# Exploring a nanobody interface, swap by swap

Our target was the crAss001_48 related protein from Fibrobacter.

Target sequence: MEETKVNNELRAPTDIQVVAKVRSNTMVVCELAYERDTTSQMLTKLKKAIEADPKAVSAHHKDLWRKQAKAMQEYVDVLGERIKDLIDNG

Starting nanobody, numbered sequentially along the chain: QVQLVESGGGLVQAGDSLRLSCAASGRTDLLTAMAWFRQAPGKEREFVAAIRLNNGDTYYADSVRGRFTISKDNAKNTVNLRMNSLKSEDTAIYYCAAGVIVYEDFLYRPNMYPYWGQGTQVTVSS

The predicted pose of the binder on its target:
Amino acid sequence: MEETKVNNELRAPTDIQVVAKVRSNTMVVCELAYERDTTSQMLTKLKKAIEADPKAVSAHHKDLWRKQAKAMQEYVDVLGERIKDLIDNG
Amino acid sequence: QVQLVESGGGLVQAGDSLRLSCAASGRTDLLTAMAWFRQAPGKEREFVAAIRLNNGDTYYADSVRGRFTISKDNAKNTVNLRMNSLKSEDTAIYYCAAGVIVYEDFLYRPNMYPYWGQGTQVTVSS
Repeated sequence: MEETKVNNELRAPTDIQVVAKVRSNTMVVCELAYERDTTSQMLTKLKKAIEADPKAVSAHHKDLWRKQAKAMQEYVDVLGERIKDLIDNG
Repeated sequence: QVQLVESGGGLVQAGDSLRLSCAASGRTDLLTAMAWFRQAPGKEREFVAAIRLNNGDTYYADSVRGRFTISKDNAKNTVNLRMNSLKSEDTAIYYCAAGVIVYEDFLYRPNMYPYWGQGTQVTVSS
């Protein structure tokens, strides 16, 4: 599933220097999709906890849950955008 | 870029059957799932059925299970929805969607699909 992509911006290494490791679009899309779905599953659980609004959890910590959920949603959205970009333009 | 084109919609009577088709073209080799959604006037888009392209596993909304069948055509990048025993509540615009989805639980979520067709109208008169 890995497609090697050579980045040719460095002209110096024609010898044994470290060849830039290039990942295939297929491998990257698969990895992004796993990360997005895993994060989405965790986000679903966090949203359920926020909705339950348990009295045993401090108001400050519930506020942190909301901040975490916002950050996770933004992350999930960006991962989806990266997947689409790689399919469309990669 | 991926294009999805639906066909096969129309006006039918309750109890009739229809077959919808969705042809996928363009950079389709990375897609892992295709699905049908529908939207009735004034309602949100609703999951109908999905199929995993690699193994053919199928998934259905409870409201259509046993009446609708999703399938893929191995020779083409085409996914079909056979709709039997149609009811007036099946009236909607039917949309084909495609994406890369790993977890089964997310196959039913419209926001997981980046590619959508234009929709095809299905109207079931009683």

Every gain, loss and tie described here, like every structure, was computed rather than measured.

## 1. R27K/I101L

We began with R27K in the binder's CDR1 loop and I101L in its CDR3, and computed binding went down sharply. Arg27 had only grazed the target's tail, from Ile87 to Gly90, whereas lysine rested against Ile87 and hydrogen-bonded to the backbone of Asp88. Binder position 101 stayed on the fringe of the interface. These contacts did not explain so large a loss, and the starting design remained the incumbent, our best so far.

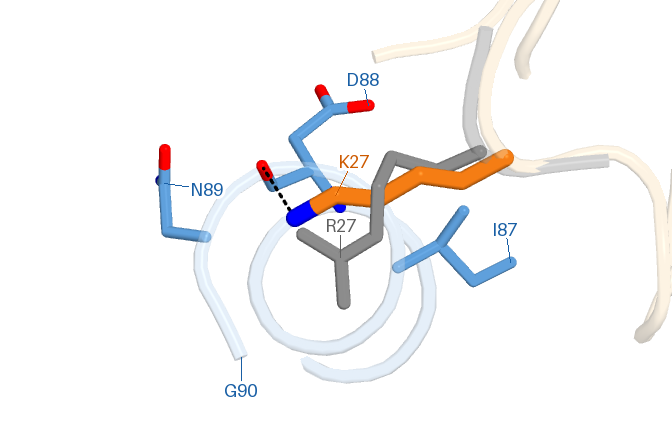
R27K beside target Ile87 and Asp88, with the old side chain in gray, the new one in orange and target residues in blue. Only one of the repeated predictions is pictured each time, with dashes for its possible hydrogen bonds; the description keeps to bonds found in a majority of the models.

## 2. F106Q

A single CDR3 swap, F106Q, was predicted to boost binding. Phenylalanine had lain across target Asp37, Ser40 and Gln41, and you will notice how polar that patch is. Glutamine kept the Asp37 contact and hydrogen-bonded to Ser40, so an amide probably suited the surface better than a ring. Elsewhere, binder Asp105 gained a hydrogen bond to target Gln41, as did binder Arg27 to the backbone of target Ile87. This variant became the incumbent.

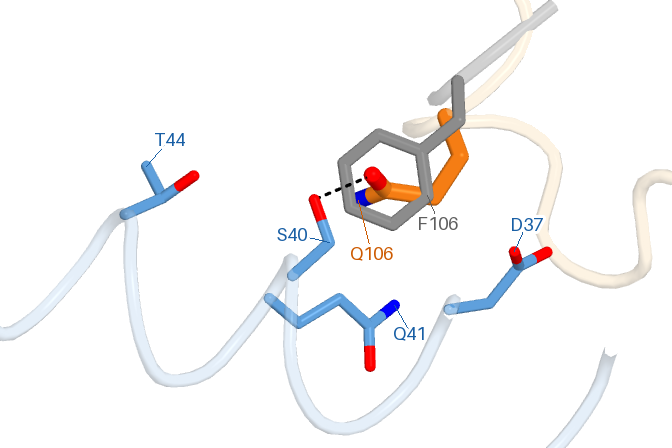
F106Q with target Asp37, Ser40, Gln41 and Thr44.

## 3. R27Y/V102D

Pairing R27Y in CDR1 with V102D in CDR3 gave a variant that scored far below the incumbent. Tyrosine lost Arg27's hydrogen bonds to the target backbone at Ile87 and Asp88. Binder Asp102 kept a backbone hydrogen bond to target Asp37, but gave up valine's packing against Ala33 and Tyr34 and brought a negative charge close to that same Asp37. Repulsion was a plausible culprit, although either swap could have contributed. Neither was kept.

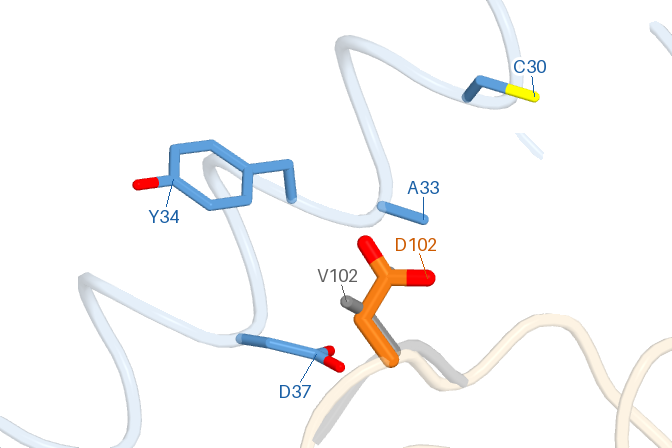
V102D among target Cys30, Ala33, Tyr34 and Asp37.

## 4. Y103L/N111R

Next came Y103L/N111R, both in CDR3, and this variant was predicted to bind more tightly. Leu103 did what tyrosine had done, fitting against target Tyr34, Asp37, Thr38 and Gln41 with a backbone hydrogen bond to Asp37. Binder Asn111 had hardly reached the target, but the longer arginine lay against Gln73 and formed a salt bridge with Asp77. That charge pair was the likelier source of the gain, though no variant isolated it. Both swaps were carried forward.

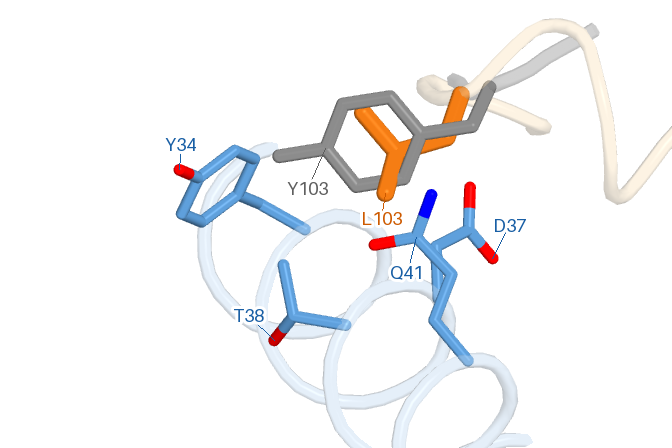
Y103L against target Tyr34, Asp37, Thr38 and Gln41.

## 5. L30F/V100T

L30F in CDR1, together with V100T in CDR3, was predicted to diminish binding. Phe30 retained leucine's contacts with target Thr26 and Ile87 and added Val29. Thr100 held on to target Val29, Ala33 and Arg36, but lost Ile83. Threonine is nearly valine's shape, with a hydroxyl in place of a methyl, so the cost may have come from putting a polar group on a hydrophobic patch. The incumbent stayed.

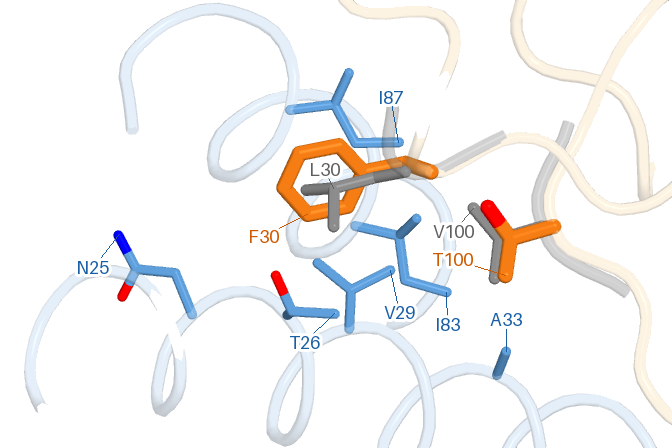
L30F/V100T with target Thr26, Val29, Ala33, Ile83 and Ile87.

## 6. R109N/P114L

With the CDR3 swaps R109N/P114L, computed binding went up. Asn109 surrendered arginine's hydrogen bond to target Thr44 and only brushed Ser40. Meanwhile, Leu114 traded proline's contact with target Lys84 for Gly80 and Ile83, and binder Met112 picked up target Ser40. A glycine leaves a hollow on a helix surface, and leucine may have filled it, although the credit belonged to the pair. Both swaps entered the incumbent.

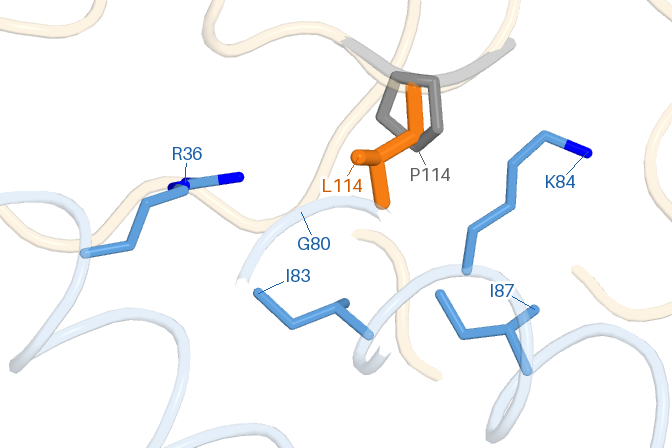
P114L near target Arg36, Gly80, Ile83, Lys84 and Ile87.

## 7. D105E/L114F

D105E/L114F enlarged two CDR3 side chains and was predicted to be strongly deleterious. Asp105 had leaned on target Gln41 and hydrogen-bonded to it, while glutamate scarcely touched it. Phe114 added target Lys84 and Ile87 to leucine's contacts, but binder Leu103 came away from target Tyr34 and Gln41. Perhaps the added bulk shifted the loop, so that contact gained in one place was paid for in another. Both swaps were dropped.

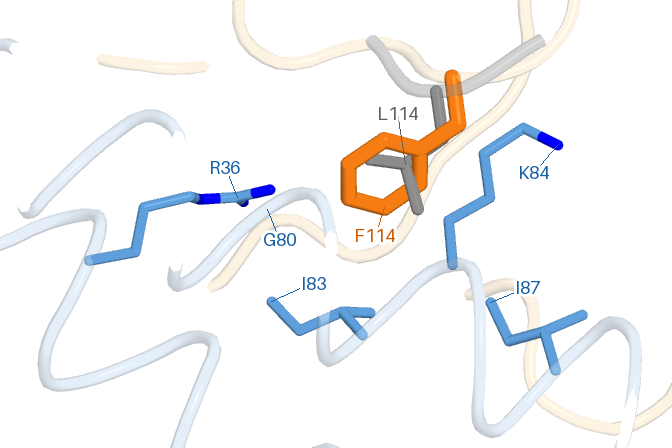
L114F beside target Gly80, Ile83, Lys84 and Ile87.

## 8. N109L/Y115K

The variant carrying N109L/Y115K, again in CDR3, scored below the incumbent. Binder position 109 remained only marginally in touch with target Ser40. Tyr115 had spread over target Lys84, Ile87 and Asp88, hydrogen-bonding to the aspartate. Lysine made a salt bridge with Asp88 but packed against Lys84 alone. Apparently the new charge pair could not replace what the ring had supplied, and the incumbent stood.

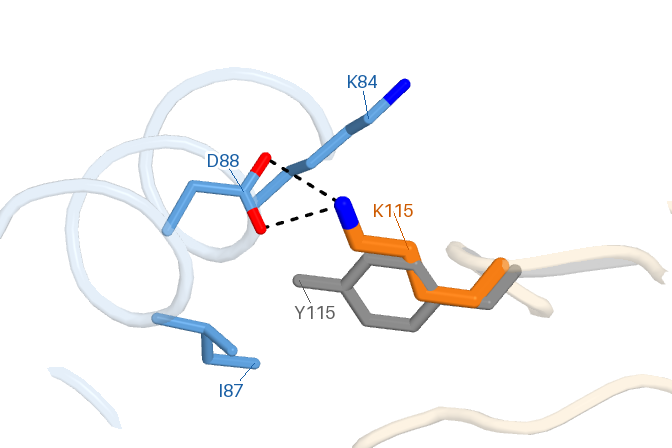
Y115K with target Lys84, Ile87 and Asp88.

## 9. R27L/I101D

R27L in CDR1 and I101D in CDR3 were together predicted to diminish binding greatly. Leucine's side chain could not make arginine's hydrogen bonds to the target backbone. Asp101 gained a contact with target Ala33, but its neighbor, binder Val100, lost its packing against target Val29 and Ala33 and its backbone hydrogen bond to Arg36. A peripheral residue may thus have unsettled a central one. Neither swap went forward.

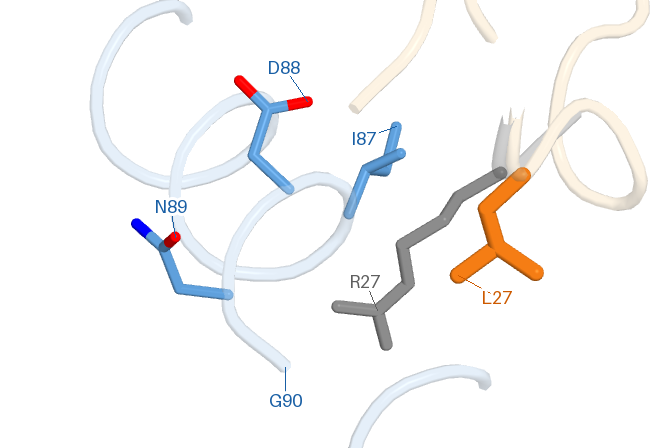
R27L alongside target Ile87, Asp88, Asn89 and Gly90.

## 10. R27G/V100P

With R27G in CDR1 and V100P in CDR3, the nanobody was predicted to bind more weakly. Glycine, too, forfeited Arg27's hydrogen bonds. Pro100 kept target Ile83 but lost Val29, Ala33 and the backbone hydrogen bond to Arg36, possibly because proline restricts the backbone and has no amide hydrogen. New contacts elsewhere, including binder Leu30 with target Val29, evidently did not compensate, and the incumbent was retained.

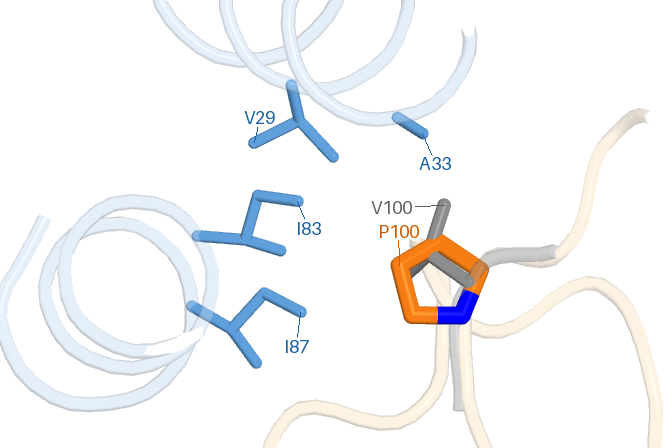
V100P among target Val29, Ala33, Ile83 and Ile87.

## 11. V102M

On its own, the CDR3 swap V102M was predicted to be neutral. Methionine preserved valine's packing against target Ala33 and Tyr34 and its backbone hydrogen bond to Asp37, while stretching out to Cys30. So there seemed to be room for a longer hydrophobic side chain, but no clear reward for it. The incumbent kept Val102.

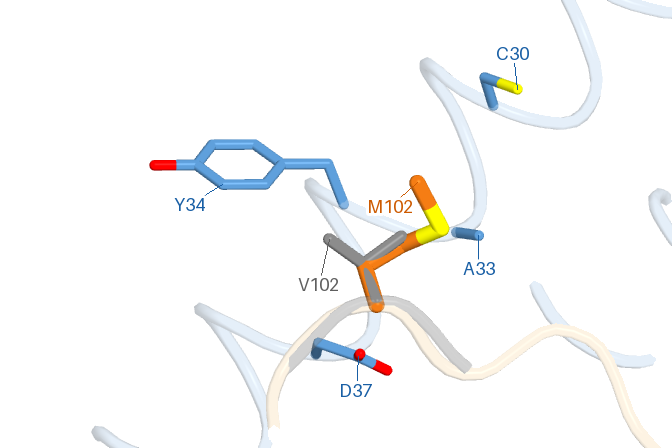
V102M against target Cys30, Ala33, Tyr34 and Asp37.

## 12. L30I

L30I, in CDR1, left computed binding about where it was. Isoleucine still touched target Thr26 and Ile87, and it added Val29. Nearby, target Asp88 lost its hydrogen bond with binder Arg27 and gained another with Gln1 of the binder's framework. These small changes may simply have balanced out, and Leu30 stayed.

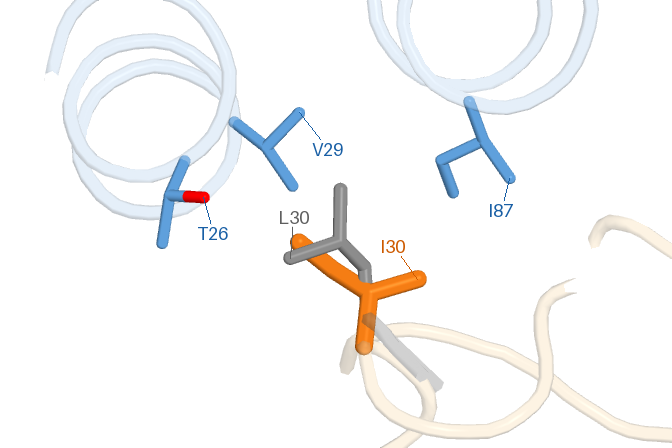
L30I near target Thr26, Val29 and Ile87.

## 13. L103H/D105N

The CDR3 pair L103H/D105N was predicted to be deleterious. His103 kept most of leucine's contacts but lost target Thr38, while Asn105 packed and hydrogen-bonded with target Gln41 as aspartate had. The contacts offered only a partial explanation. Histidine may have fitted less well than leucine or tyrosine, or the neutral amide may have been a poorer hydrogen-bond partner than the carboxylate. The variant was set aside.

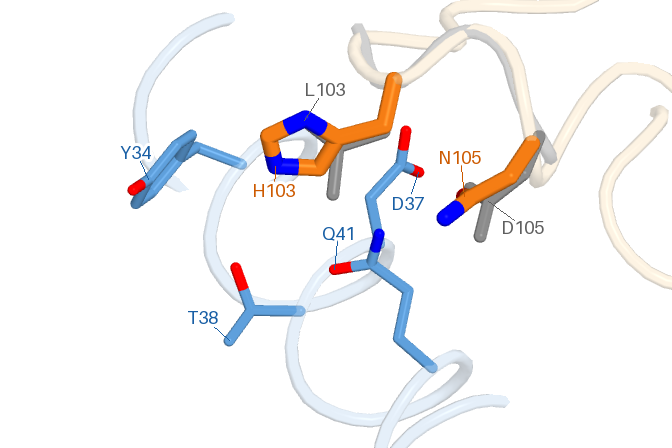
L103H/D105N with target Tyr34, Asp37, Thr38 and Gln41.

## 14. V100Y/L114Y

V100Y/L114Y put two tyrosines into CDR3, and computed binding went down. Tyr100 reached target Cys30 but let go of Ile83. Tyr114 added packing against target Arg36 and Lys84, plus a hydrogen bond to Arg36. However, binder Met112 lost its own backbone hydrogen bond to that arginine, along with its contact with target Ser40. The rings may have displaced useful interactions while making new ones, and neither was adopted.

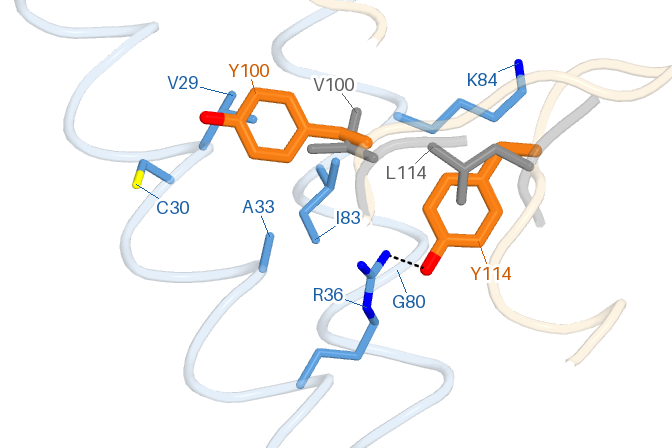
V100Y/L114Y among target Val29, Cys30, Ala33, Arg36, Gly80, Ile83 and Lys84.

## 15. Q106Y

Q106Y returned an aromatic ring to this CDR3 position and scored below the incumbent. Tyrosine left target Asp37, lay against Ser40 and Gln41, and hydrogen-bonded to their backbone and to Thr44. Yet binder Asp105 lost its hydrogen bond to target Gln41, and binder Leu103 lost target Tyr34. Recall that the Asp105 bond had appeared when phenylalanine was removed, which suggested that a ring here interfered with its neighbors. Gln106 was kept.

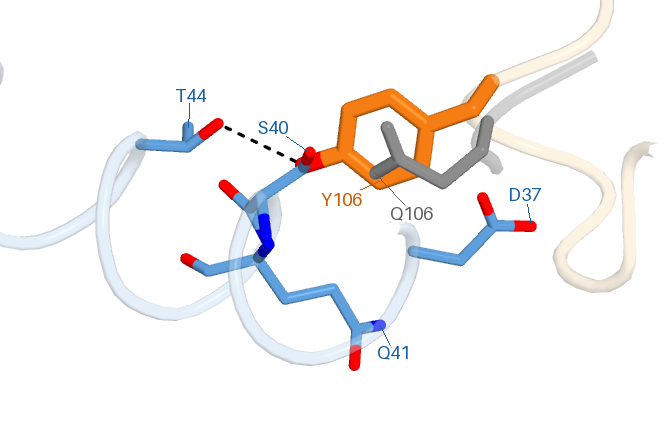
Q106Y beside target Asp37, Ser40, Gln41 and Thr44.

## 16. L103K/M112W

The variant with L103K/M112W, both in CDR3, was predicted to bind much more weakly. Lys103 touched only target Asp37, losing Tyr34, Thr38, Gln41 and the backbone hydrogen bond, with no salt bridge in return. Trp112 added target Asp37 to methionine's contacts but lacked its backbone hydrogen bond to Arg36. Both swaps may have loosened the loop's seat on the helix, and the incumbent was unchanged.

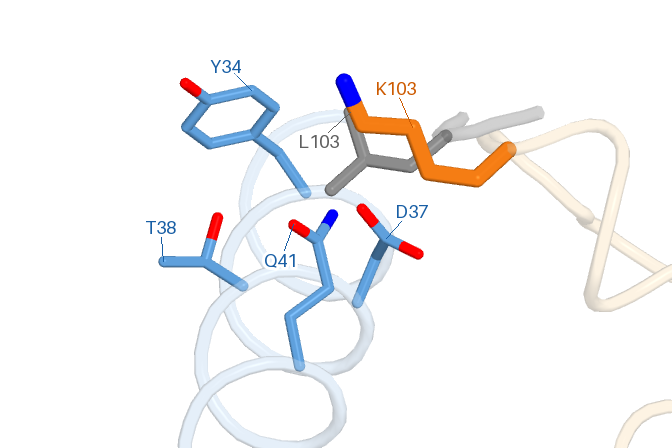
L103K near target Tyr34, Asp37, Thr38 and Gln41.

## The resulting design and its lessons

The best design overall was variant 6, which carried Y103L/F106Q/R109N/N111R/P114L. It scored far above the start, and its interface was predicted with confidence.

Final sequence: QVQLVESGGGLVQAGDSLRLSCAASGRTDLLTAMAWFRQAPGKEREFVAAIRLNNGDTYYADSVRGRFTISKDNAKNTVNLRMNSLKSEDTAIYYCAAGVIVLEDQLYNPRMYLYWGQGTQVTVSS

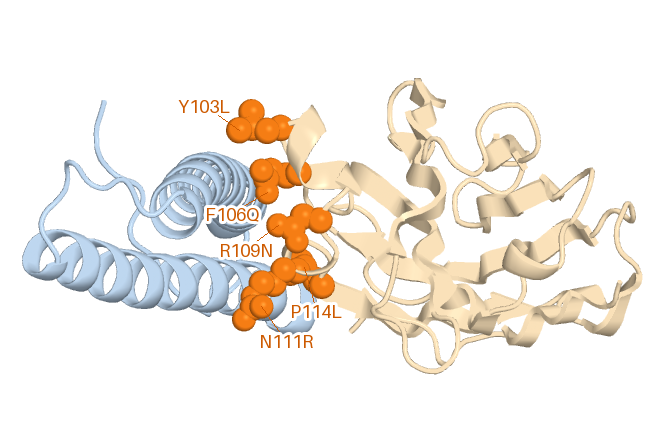
The whole final complex, with the target in pale blue, the binder in pale orange and side chains that differ from the start as orange spheres.

So what did this target want from a binder? The predictions favored a CDR3 laid along its helices, with backbone hydrogen bonds from binder Val100 and Met112 to target Arg36, and from binder Val102 and Leu103 to target Asp37. They favored moderately sized hydrophobic side chains: Val100 against target Val29, Ala33 and Ile83, valine or methionine at 102, Leu103 against target Tyr34 and Thr38, and Leu114 over target Gly80. In CDR1, leucine and isoleucine served about equally at 30.

Around that core, the favored pairings were polar: binder Gln106 with target Ser40, binder Asp105 with target Gln41, and binder Arg111 with target Asp77. Binder Tyr115 and Arg27 engaged the target's helix end at Ile87 and Asp88. Of the adopted swaps, only F106Q showed its predicted benefit in isolation.

The predictions disfavored aromatic rings at binder position 106. With less certainty, since these swaps came in pairs, they also disfavored replacing Arg27, Val100, Ile101 or Asp105, and placing an acid at 102, lysine or histidine at 103, aromatic bulk at 112 or 114, or lysine at 115. Above all, they favored new contacts that left the loop's backbone hydrogen bonds in place.